# Side-chain chemistry at the interface with a DUF1444 family protein

The site considered here, on a DUF1444 family protein from Bacteroidales, poses a problem of mixed chemistry. Acidic and basic side chains lie among aliphatic and aromatic ones, spread over strands, loops and helical segments. A binder must bury the nonpolar groups while repaying the polar ones for the water they lose.

Target sequence: MIDLKKVFPRLKETYSNDDPVTLEMQDGKTITLTEEDSPVMKPFAQNLTISYALDMGTHYQFVPNRDLSEELTIEMLHEAALENMIDEIADNIQAHGEPADVLMITNGGNYEAAMLIWNDIWSQIESVVGGELYVAVPARDVLYVAPKSNPDAIERLSNLIKRLFDEDENAQGLMVRHIYKRGESGWEVVASA

Starting design, a helical minibinder of 80 residues: MSEEEYHKRVLRMFSLLEVVLGEFKNGKLDKLARAARKKAEPEKIISHYNDLKKDLNEEQKEILKELFKKNLDEVKDYLP

Modelled complex:
């Protein structure tokens, strides 16, 4: 039984789960990876998906679809993951830069992009920037925010995304080139770098 | 094949690696994935591949090798 106190959200670039993959090992055994072996995935926004993982210390081990049951639902995983993430990061949230231009928000290096999932924090961030905002999550540990009132916001965010994808040889955990706005039904793409 | 199809194939392969190996906090799997997505020189991809192998047990190494053989023709002949 999965320990819900150890479950965390991992925001990922959306990919399709297709046909089973069969691996032929050196000893002649075969391993077949099917959709039951794939991570539980909850659609979140255009090209962004939430998976749920146990923090094993050195790595995250994803909860597979075969672990879902009447006793363990996606809703239970999501609720636990969100609570555990909030408990982990709430005292570590920092903002860097100028609120009228672009802020980079950090929270310890594991859950910056995943803050998009934390719906309740975003009204507070809107107050800090003075209104509606755009976000970019080009990597799992990167969250950029710019106010919509900044006429250069999209260009500024696009250039930051391009630096990570095209210029930074050491960037890890690259996700998406999209810029999102906060809409009534969630995050909506408004541009791409 | 198109750039979009190549990207989807690489993304799928590295997602499967994460299923089996987990998502490593030290970034070695991410660096390998990035090199593959950008079609880096085979030598650079192999360098990241070998660096990741240092953290794997023997079963994990074989899984990594077999997934690369199935998915990245450009480098499969250089794998030990």
């Amino acid at each position: 039984m999965i320990d819900l106190k150890k479950v965390f959200p991992r925001l990922k670039e959306t990919y399709s789960n297709d046909d089973p993959v069969t691996l032929e090992m050196q000893d002649g055994k075969t391993i077949t990876l099917t959709e039951e072996d794939s991570p539980v995935m909850k659609p979140f926004a255009q090209n962004l998906t939430i998976s749920y993982a146990l923090d094993m210390g050195t790595h995250y081990q994803f909860v597979p679809n075969r672990d879902l049951s009447e006793e363990l639902t996606i809703e239970m995983l999501h609720e636990a993951a969100l609570e555990n993430m909030i408990d982990e990061i709430a005292d570590n949230i920092q903002a860097h830069g100028e609120p009228a231009d672009v802020l980079m928000i950090t929270n310890g290096g594991n859950y910056e992009a995943a803050m998009l999932i934390w719906n309740d924090i975003w009204s507070q961030i809107e107050s800090v920037v003075g209104g509606e905002l755009y976000v970019a999550v080009p990597a799992r540990d990167v969250l950029y925010v710019a106010p919509k009132s900044n006429p250069d916001a999209i260009e500024r965010l696009s250039n930051l995304i391009k630096r990570l994808f095209d210029e930074d040889e050491n960037a890890q955990g690259l996700m998406v080139r999209h810029i999102y706005k906060r809409g009534e039904s969630g995050w909506e793409v408004v541009a791409s770098a | 094949m198109s750039e979009e199809e190549y990207h989807k194939r690489v993304l799928r392969m590295f997602s499967l690696l994460e299923v089996v190996l987990g998502e490593f906090k030290n970034g070695k799997l991410d660096k390998l994935a990035r090199a593959a997505r950008k079609k880096a020189e085979p030598e650079k991809i192999i360098s990241h591949y070998n660096d990741l192998k240092k953290d794997l047990n023997e079963e994990q190494k074989e899984i990594l090798k077999e997934l690369f053989k199935k998915n990245l023709d450009e480098v499969k002949d250089y794998l030990p």

All structures here are computer models, and every effect on binding is predicted from them rather than measured. Each variant is compared with its parent, the best design up to that point. Substitutions always refer to the binder.

## The loop after helix 1 and its flanking helices

Together, E23Q in the loop and E66K and F68M in helix 4 are expected to weaken binding greatly. In the parent, the binder's E23 forms salt bridges with the target's R10 and R140, E66 rests against the target's L23, and F68 has no lasting contact. The variant cannot be placed reliably on the target, so its contacts are unknown. Losing the charge that pairs with the arginines is a plausible cause, although the other substitutions may contribute.

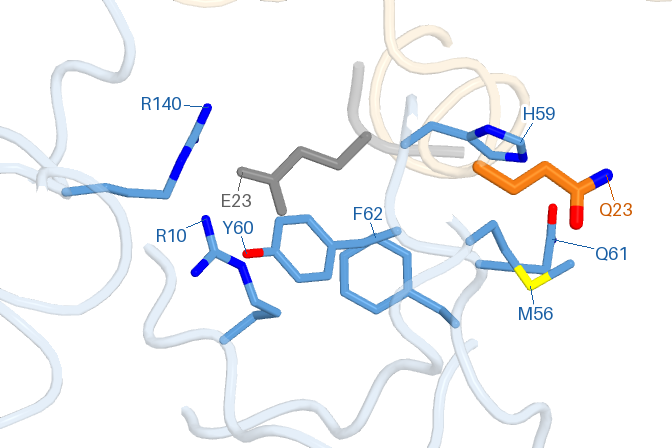
E23Q, laid onto the parent's pose near the target's R10, Y60, F62 and R140, with the old side chain gray, the new one orange and target residues blue. Here and below, any dashes link polar atoms that lie close in one sampled model; the text follows the consensus of the predictions, so the two can differ.

Carrying R12K and E18H in helix 1 and E59I in helix 4, the design is probably a weaker binder than its parent. The binder's R12 hydrogen-bonds to the backbone of the target's D19, whereas lysine only grazes that region. Histidine gives up the salt bridge from E18 to the target's K12, and position 59 stays at the fringe of the target's M25. Either lost polar interaction could account for the decline.

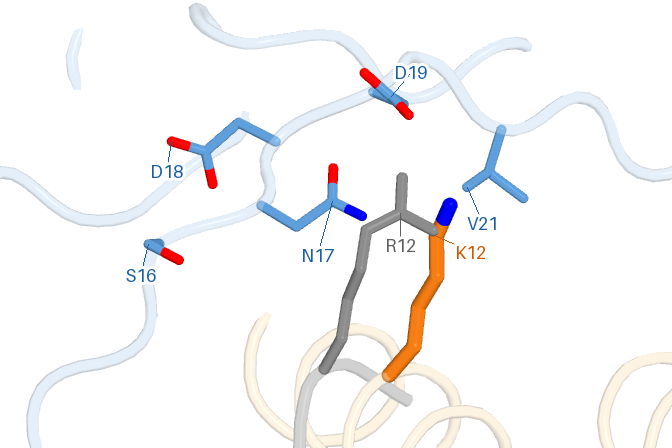
R12K beside the target's N17, D19 and V21.

The variant with K25Q in the loop and E62V and E66V in helix 4 will, by prediction, lose affinity. Glutamine keeps the backbone pairing with the target's T58, but reduces the salt bridge with its D55 to a hydrogen bond and no longer bonds to its G57. The valines still lie against the target's L23, M25 and Q26, though the hydrogen bond from position 62 to the Q26 backbone disappears. Retained nonpolar contact apparently does not offset the polar losses.

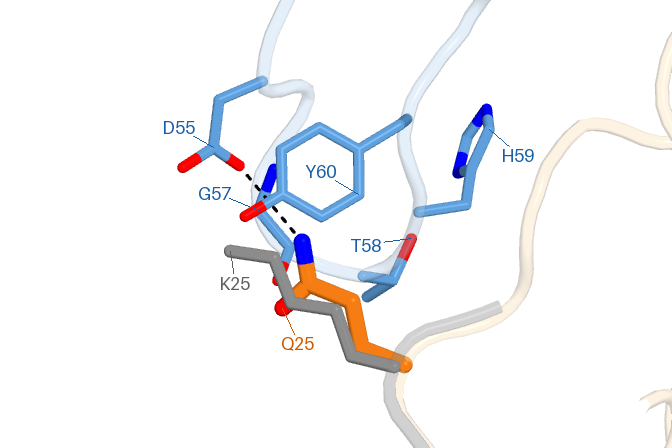
K25Q with the target's D55, G57, T58 and Y60.

## Helices 1 and 4 against the target's strands

Modelled binding improves greatly after S15N in helix 1 and L67V in helix 4. Asparagine keeps serine's contact with the target's Y15, and its longer polar side chain adds a hydrogen bond to the target's K12. Valine meets the target's L23 as leucine did, with less bulk. Elsewhere, the binder's K38 gains a hydrogen bond to the backbone of the target's D166, while some nonpolar contacts lapse. The benefit cannot be divided between the substitutions, and both are carried forward.

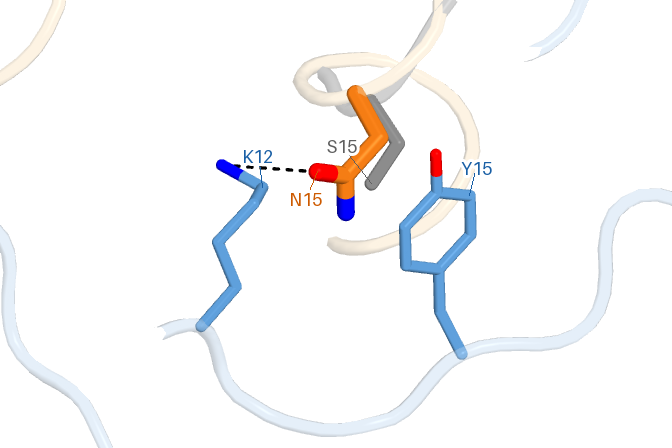
S15N with the target's K12 and Y15.

V67Y, at the same helix 4 position, is a large predicted loss for binding. Tyrosine reaches beyond the target's L23 to its V21, but the binder's N15 and K38 lose their new hydrogen bonds. Since both leucine and valine are accommodated here, the ring may be too large, shifting the binder at the expense of distant contacts.

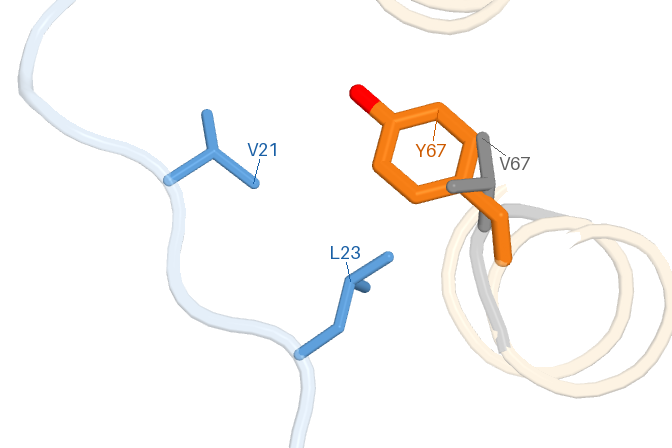
V67Y against the target's V21 and L23.

K70E, further along helix 4, is expected to weaken binding. Lysine donates a hydrogen bond to the backbone of the target's T22. Glutamate cannot do so and makes no lasting contact. Its negative charge may also be unwelcome near this acid-rich stretch of the target.

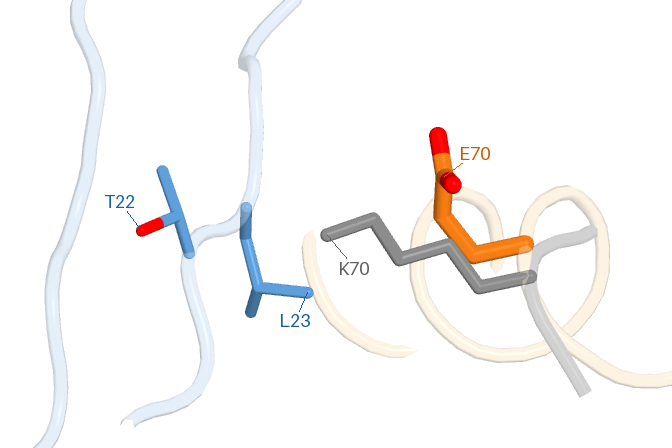
K70E near the target's T22 and L23.

## The loop and its surroundings in helices 1 and 2

Carrying G27S in the loop, the design is probably a much weaker binder than its parent. Glycine only brushes the target's Q172, whereas serine rests against it and forms a hydrogen bond. The local contacts therefore do not explain the result. Glycine allows backbone angles that are costly for other residues, and the loop may depend on that freedom.

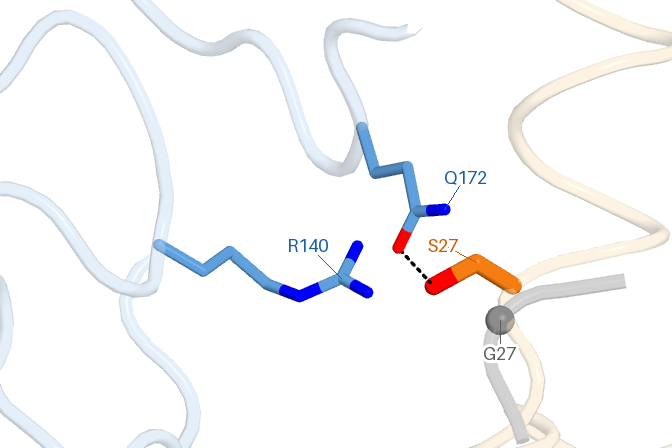
G27S with the target's R140 and Q172.

The variant with N15Y and E18D in helix 1 and K70L in helix 4 is predicted to keep about the parent's affinity. The new tyrosine trades the hydrogen bond to the target's K12 for one to S38, and spreads across the target's Y15, P39 and M41. Aspartate preserves the salt bridge with the target's K12, while leucine gives up the bond to its T22. Gains and losses may cancel, and the parent is retained.

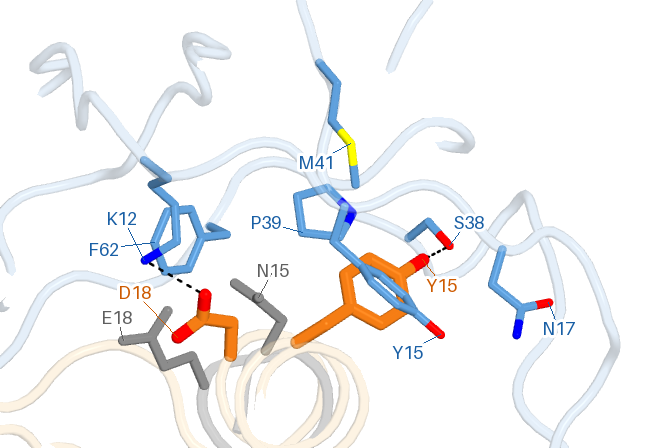
N15Y and E18D among the target's K12, Y15, S38, P39, M41 and F62.

Computed binding deteriorates sharply after L16I and V20M in helix 1 and R37Y in helix 2. Isoleucine keeps contact with the target's V21 but loses its L33, which methionine now meets. The binder's R37 forms a salt bridge with the target's E13 and hydrogen bonds to the backbone of L174 and M175, and tyrosine replaces all of this with contact to the target's F165. That exchange is the likeliest cause, though it is not tested alone.

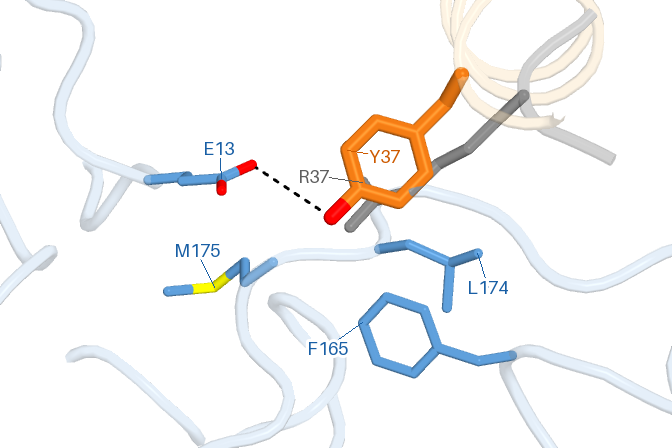
R37Y with the target's E13, F165, L174 and M175.

G22W, at the start of the loop, is a large loss for predicted binding. Glycine lies lightly along the target's H59 to Q61, and tryptophan presses against H59 and Q61. Meanwhile the binder's E23 loses contact with the target's F62, and its R34 and K38 lose backbone bonds to the target's F165 and D166. The indole may crowd the interface or distort the turn.

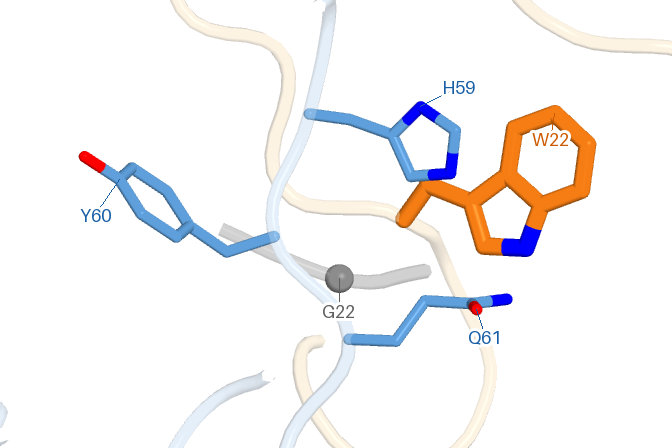
G22W beside the target's H59, Y60 and Q61.

D30E, in helix 2, is expected to weaken binding. Both acids pair with the target's R140 and lie against its Q172 and G173, so the local contacts offer no explanation. The binder's N15 does lose its hydrogen bond to the target's K12, perhaps because the extra methylene slightly displaces the binder.

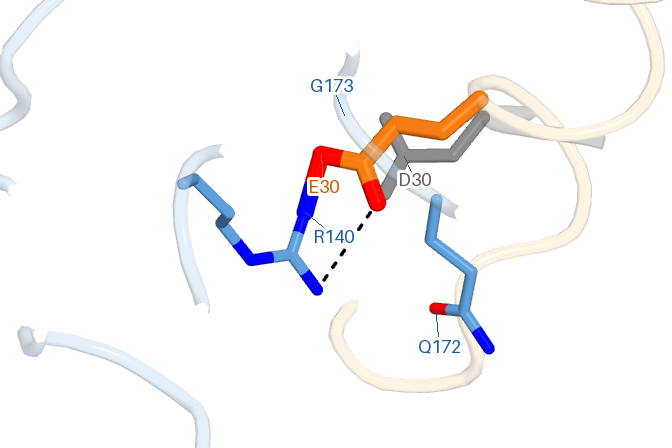
D30E with the target's R140, Q172 and G173.

Carrying E23V in the loop, R37Y in helix 2 and I63S in helix 4, the design is probably a far weaker binder than its parent. These substitutions remove the acid facing the target's R10 and R140, the base facing its E13, and the nonpolar side chain covering its M25 and I31. No trustworthy arrangement of the complex emerges. Both variants lacking the binder's E23 behave this way, which suggests an anchoring role, although each carries other changes.

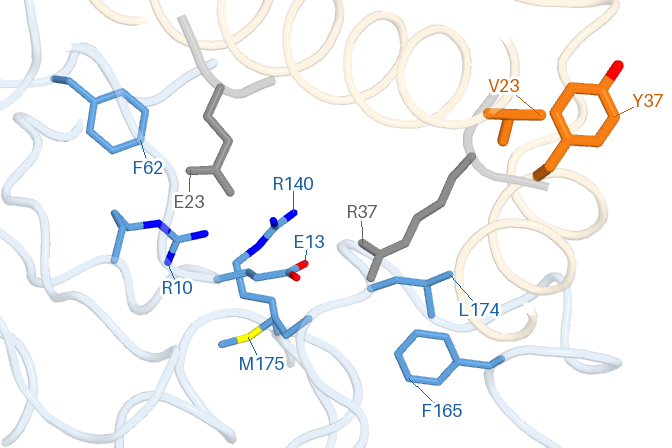
E23V and R37Y, laid onto the parent's pose near the target's R10, E13, R140 and F165.

## Positions outside the contact surface

The A36V variant, altered in helix 2, is predicted to gain affinity. Neither alanine nor valine makes lasting contact with the target. The binder's K38 moves its hydrogen bond from the backbone of the target's D166 to that of F165, and K70 comes to rest against the target's V21. The effect is presumably indirect, perhaps through the seating of helix 2 within the binder. A36V is carried forward.

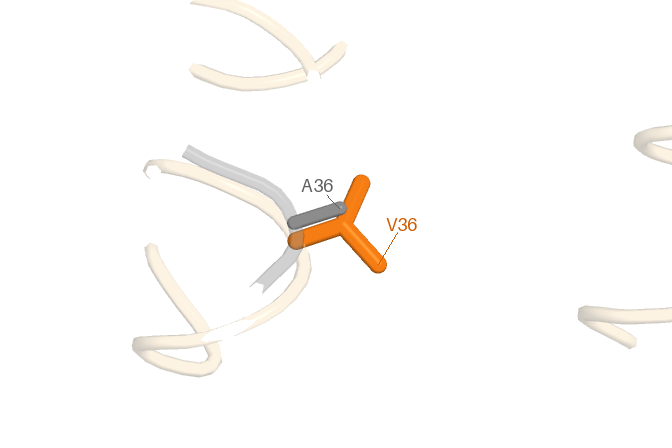
A36V, with no target residue close enough to be drawn.

Modelled binding remains comparable after N57T, in the loop before helix 4. Neither residue engages the target, so a swap between small polar side chains plausibly matters little. The binder's R12 gains a salt bridge with the target's D18 while K70 leaves the target's V21, and the parent is retained.

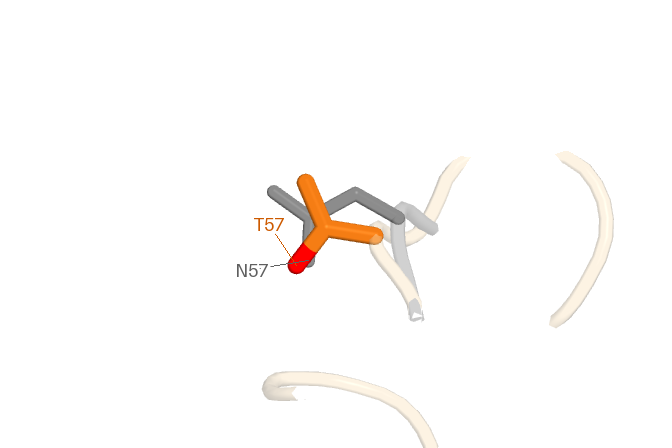
N57T, with no target residue near enough to appear.

## The face of helix 1

N15F is a predicted loss for binding. In this parent, asparagine rests against the target's Y15, and phenylalanine extends that contact to its L33 and P39. The binder's R12, however, loses a hydrogen bond to the backbone of the target's S16. Serine, asparagine and the tolerated tyrosine can all hydrogen-bond, so position 15 may need a polar group, although tyrosine was tried only alongside other substitutions.

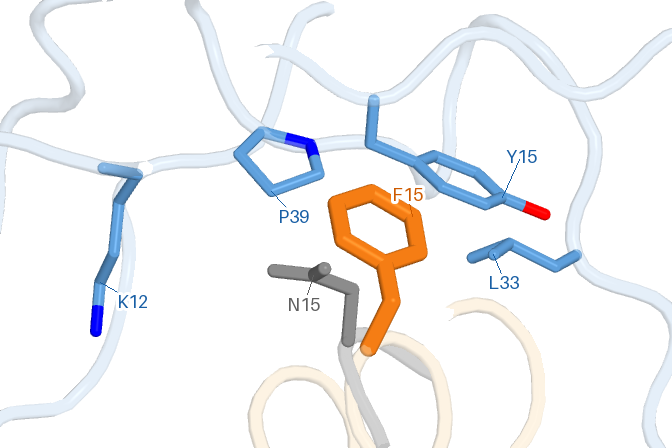
N15F among the target's K12, Y15, L33 and P39.

Together, L16V in helix 1, K31S in helix 2 and K44E in helix 3 are expected to weaken binding. Valine, like isoleucine earlier, meets the target's V21 but falls short of its L33. Serine hydrogen-bonds to the target's Q172, against which lysine rested. K44E breaks the salt bridge with the target's E169 and presents a like charge instead. The shorter reach and the charge reversal are both plausible causes.

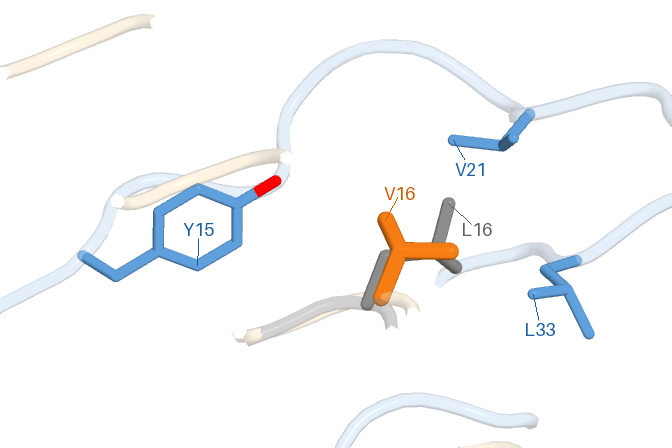
L16V with the target's Y15, V21 and L33.

Carrying V19T in helix 1, F24P in the loop and F68M in helix 4, the design is probably a stronger binder than its parent. Threonine, similar in shape to valine, stays against the target's P39, though a backbone hydrogen bond to its Q61 is lost. Proline only skims the target's H59, on which phenylalanine rested, and position 68 remains out of contact. The binder's R12 gains a salt bridge with the target's D18, but that also appeared with N57T to no clear benefit. Proline may stiffen the loop between the binder's E23 and K25, although no variant isolates it. All three substitutions are kept.

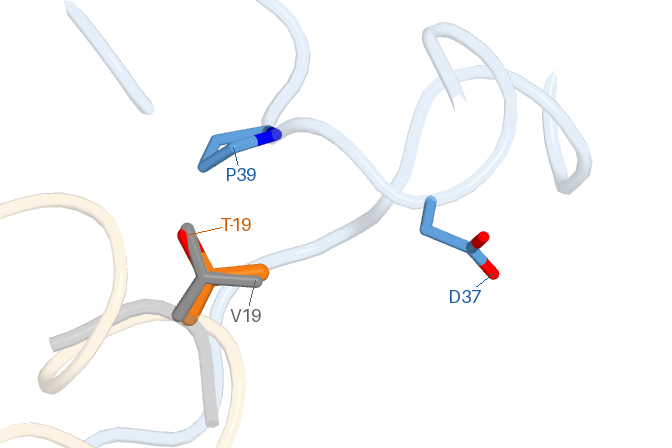
V19T beside the target's D37 and P39.

## What the target asks of a binder

The best design combines S15N, V19T, F24P, A36V, L67V and F68M. It is predicted to bind far more strongly than the starting design, and its interface is modelled with confidence.

Final design: MSEEEYHKRVLRMFNLLETVLGEPKNGKLDKLARAVRKKAEPEKIISHYNDLKKDLNEEQKEILKEVMKKNLDEVKDYLP

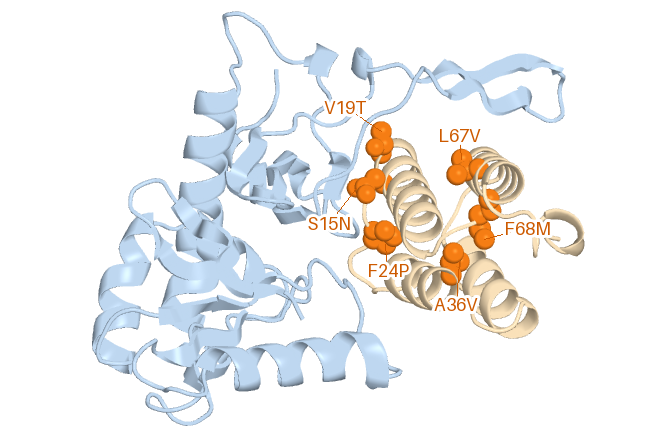
The final complex, with the target pale blue, the binder pale orange and the side chains that differ from the start as orange spheres.

The predictions favor a binder that matches the target's charges. They point to glutamate at position 23 for the target's R10 and R140, aspartate rather than glutamate at 30 for R140, and an acid at 18 for the target's K12. Basic side chains appear to suit position 25, facing the target's D55, position 44, near its E169, and position 37, near its E13 and L174. Apart from position 30, these preferences come from combined substitutions and are less certain individually.

Around these charges, the models favor a polar residue such as asparagine at 15 against the target's Y15, leucine at 16 by its V21, and nonpolar side chains at 63 and 67 over its M25, I31 and L23, with a compact one at 67. Valine is preferred to alanine at 36, away from the target, and the loop is best left with glycine at 22 and 27.

The predictions argue against an acid at position 70, phenylalanine at 15, and large aromatic rings at 22, 67 and probably 37. On this surface, a side chain that touches more of the target often comes with weaker predicted binding.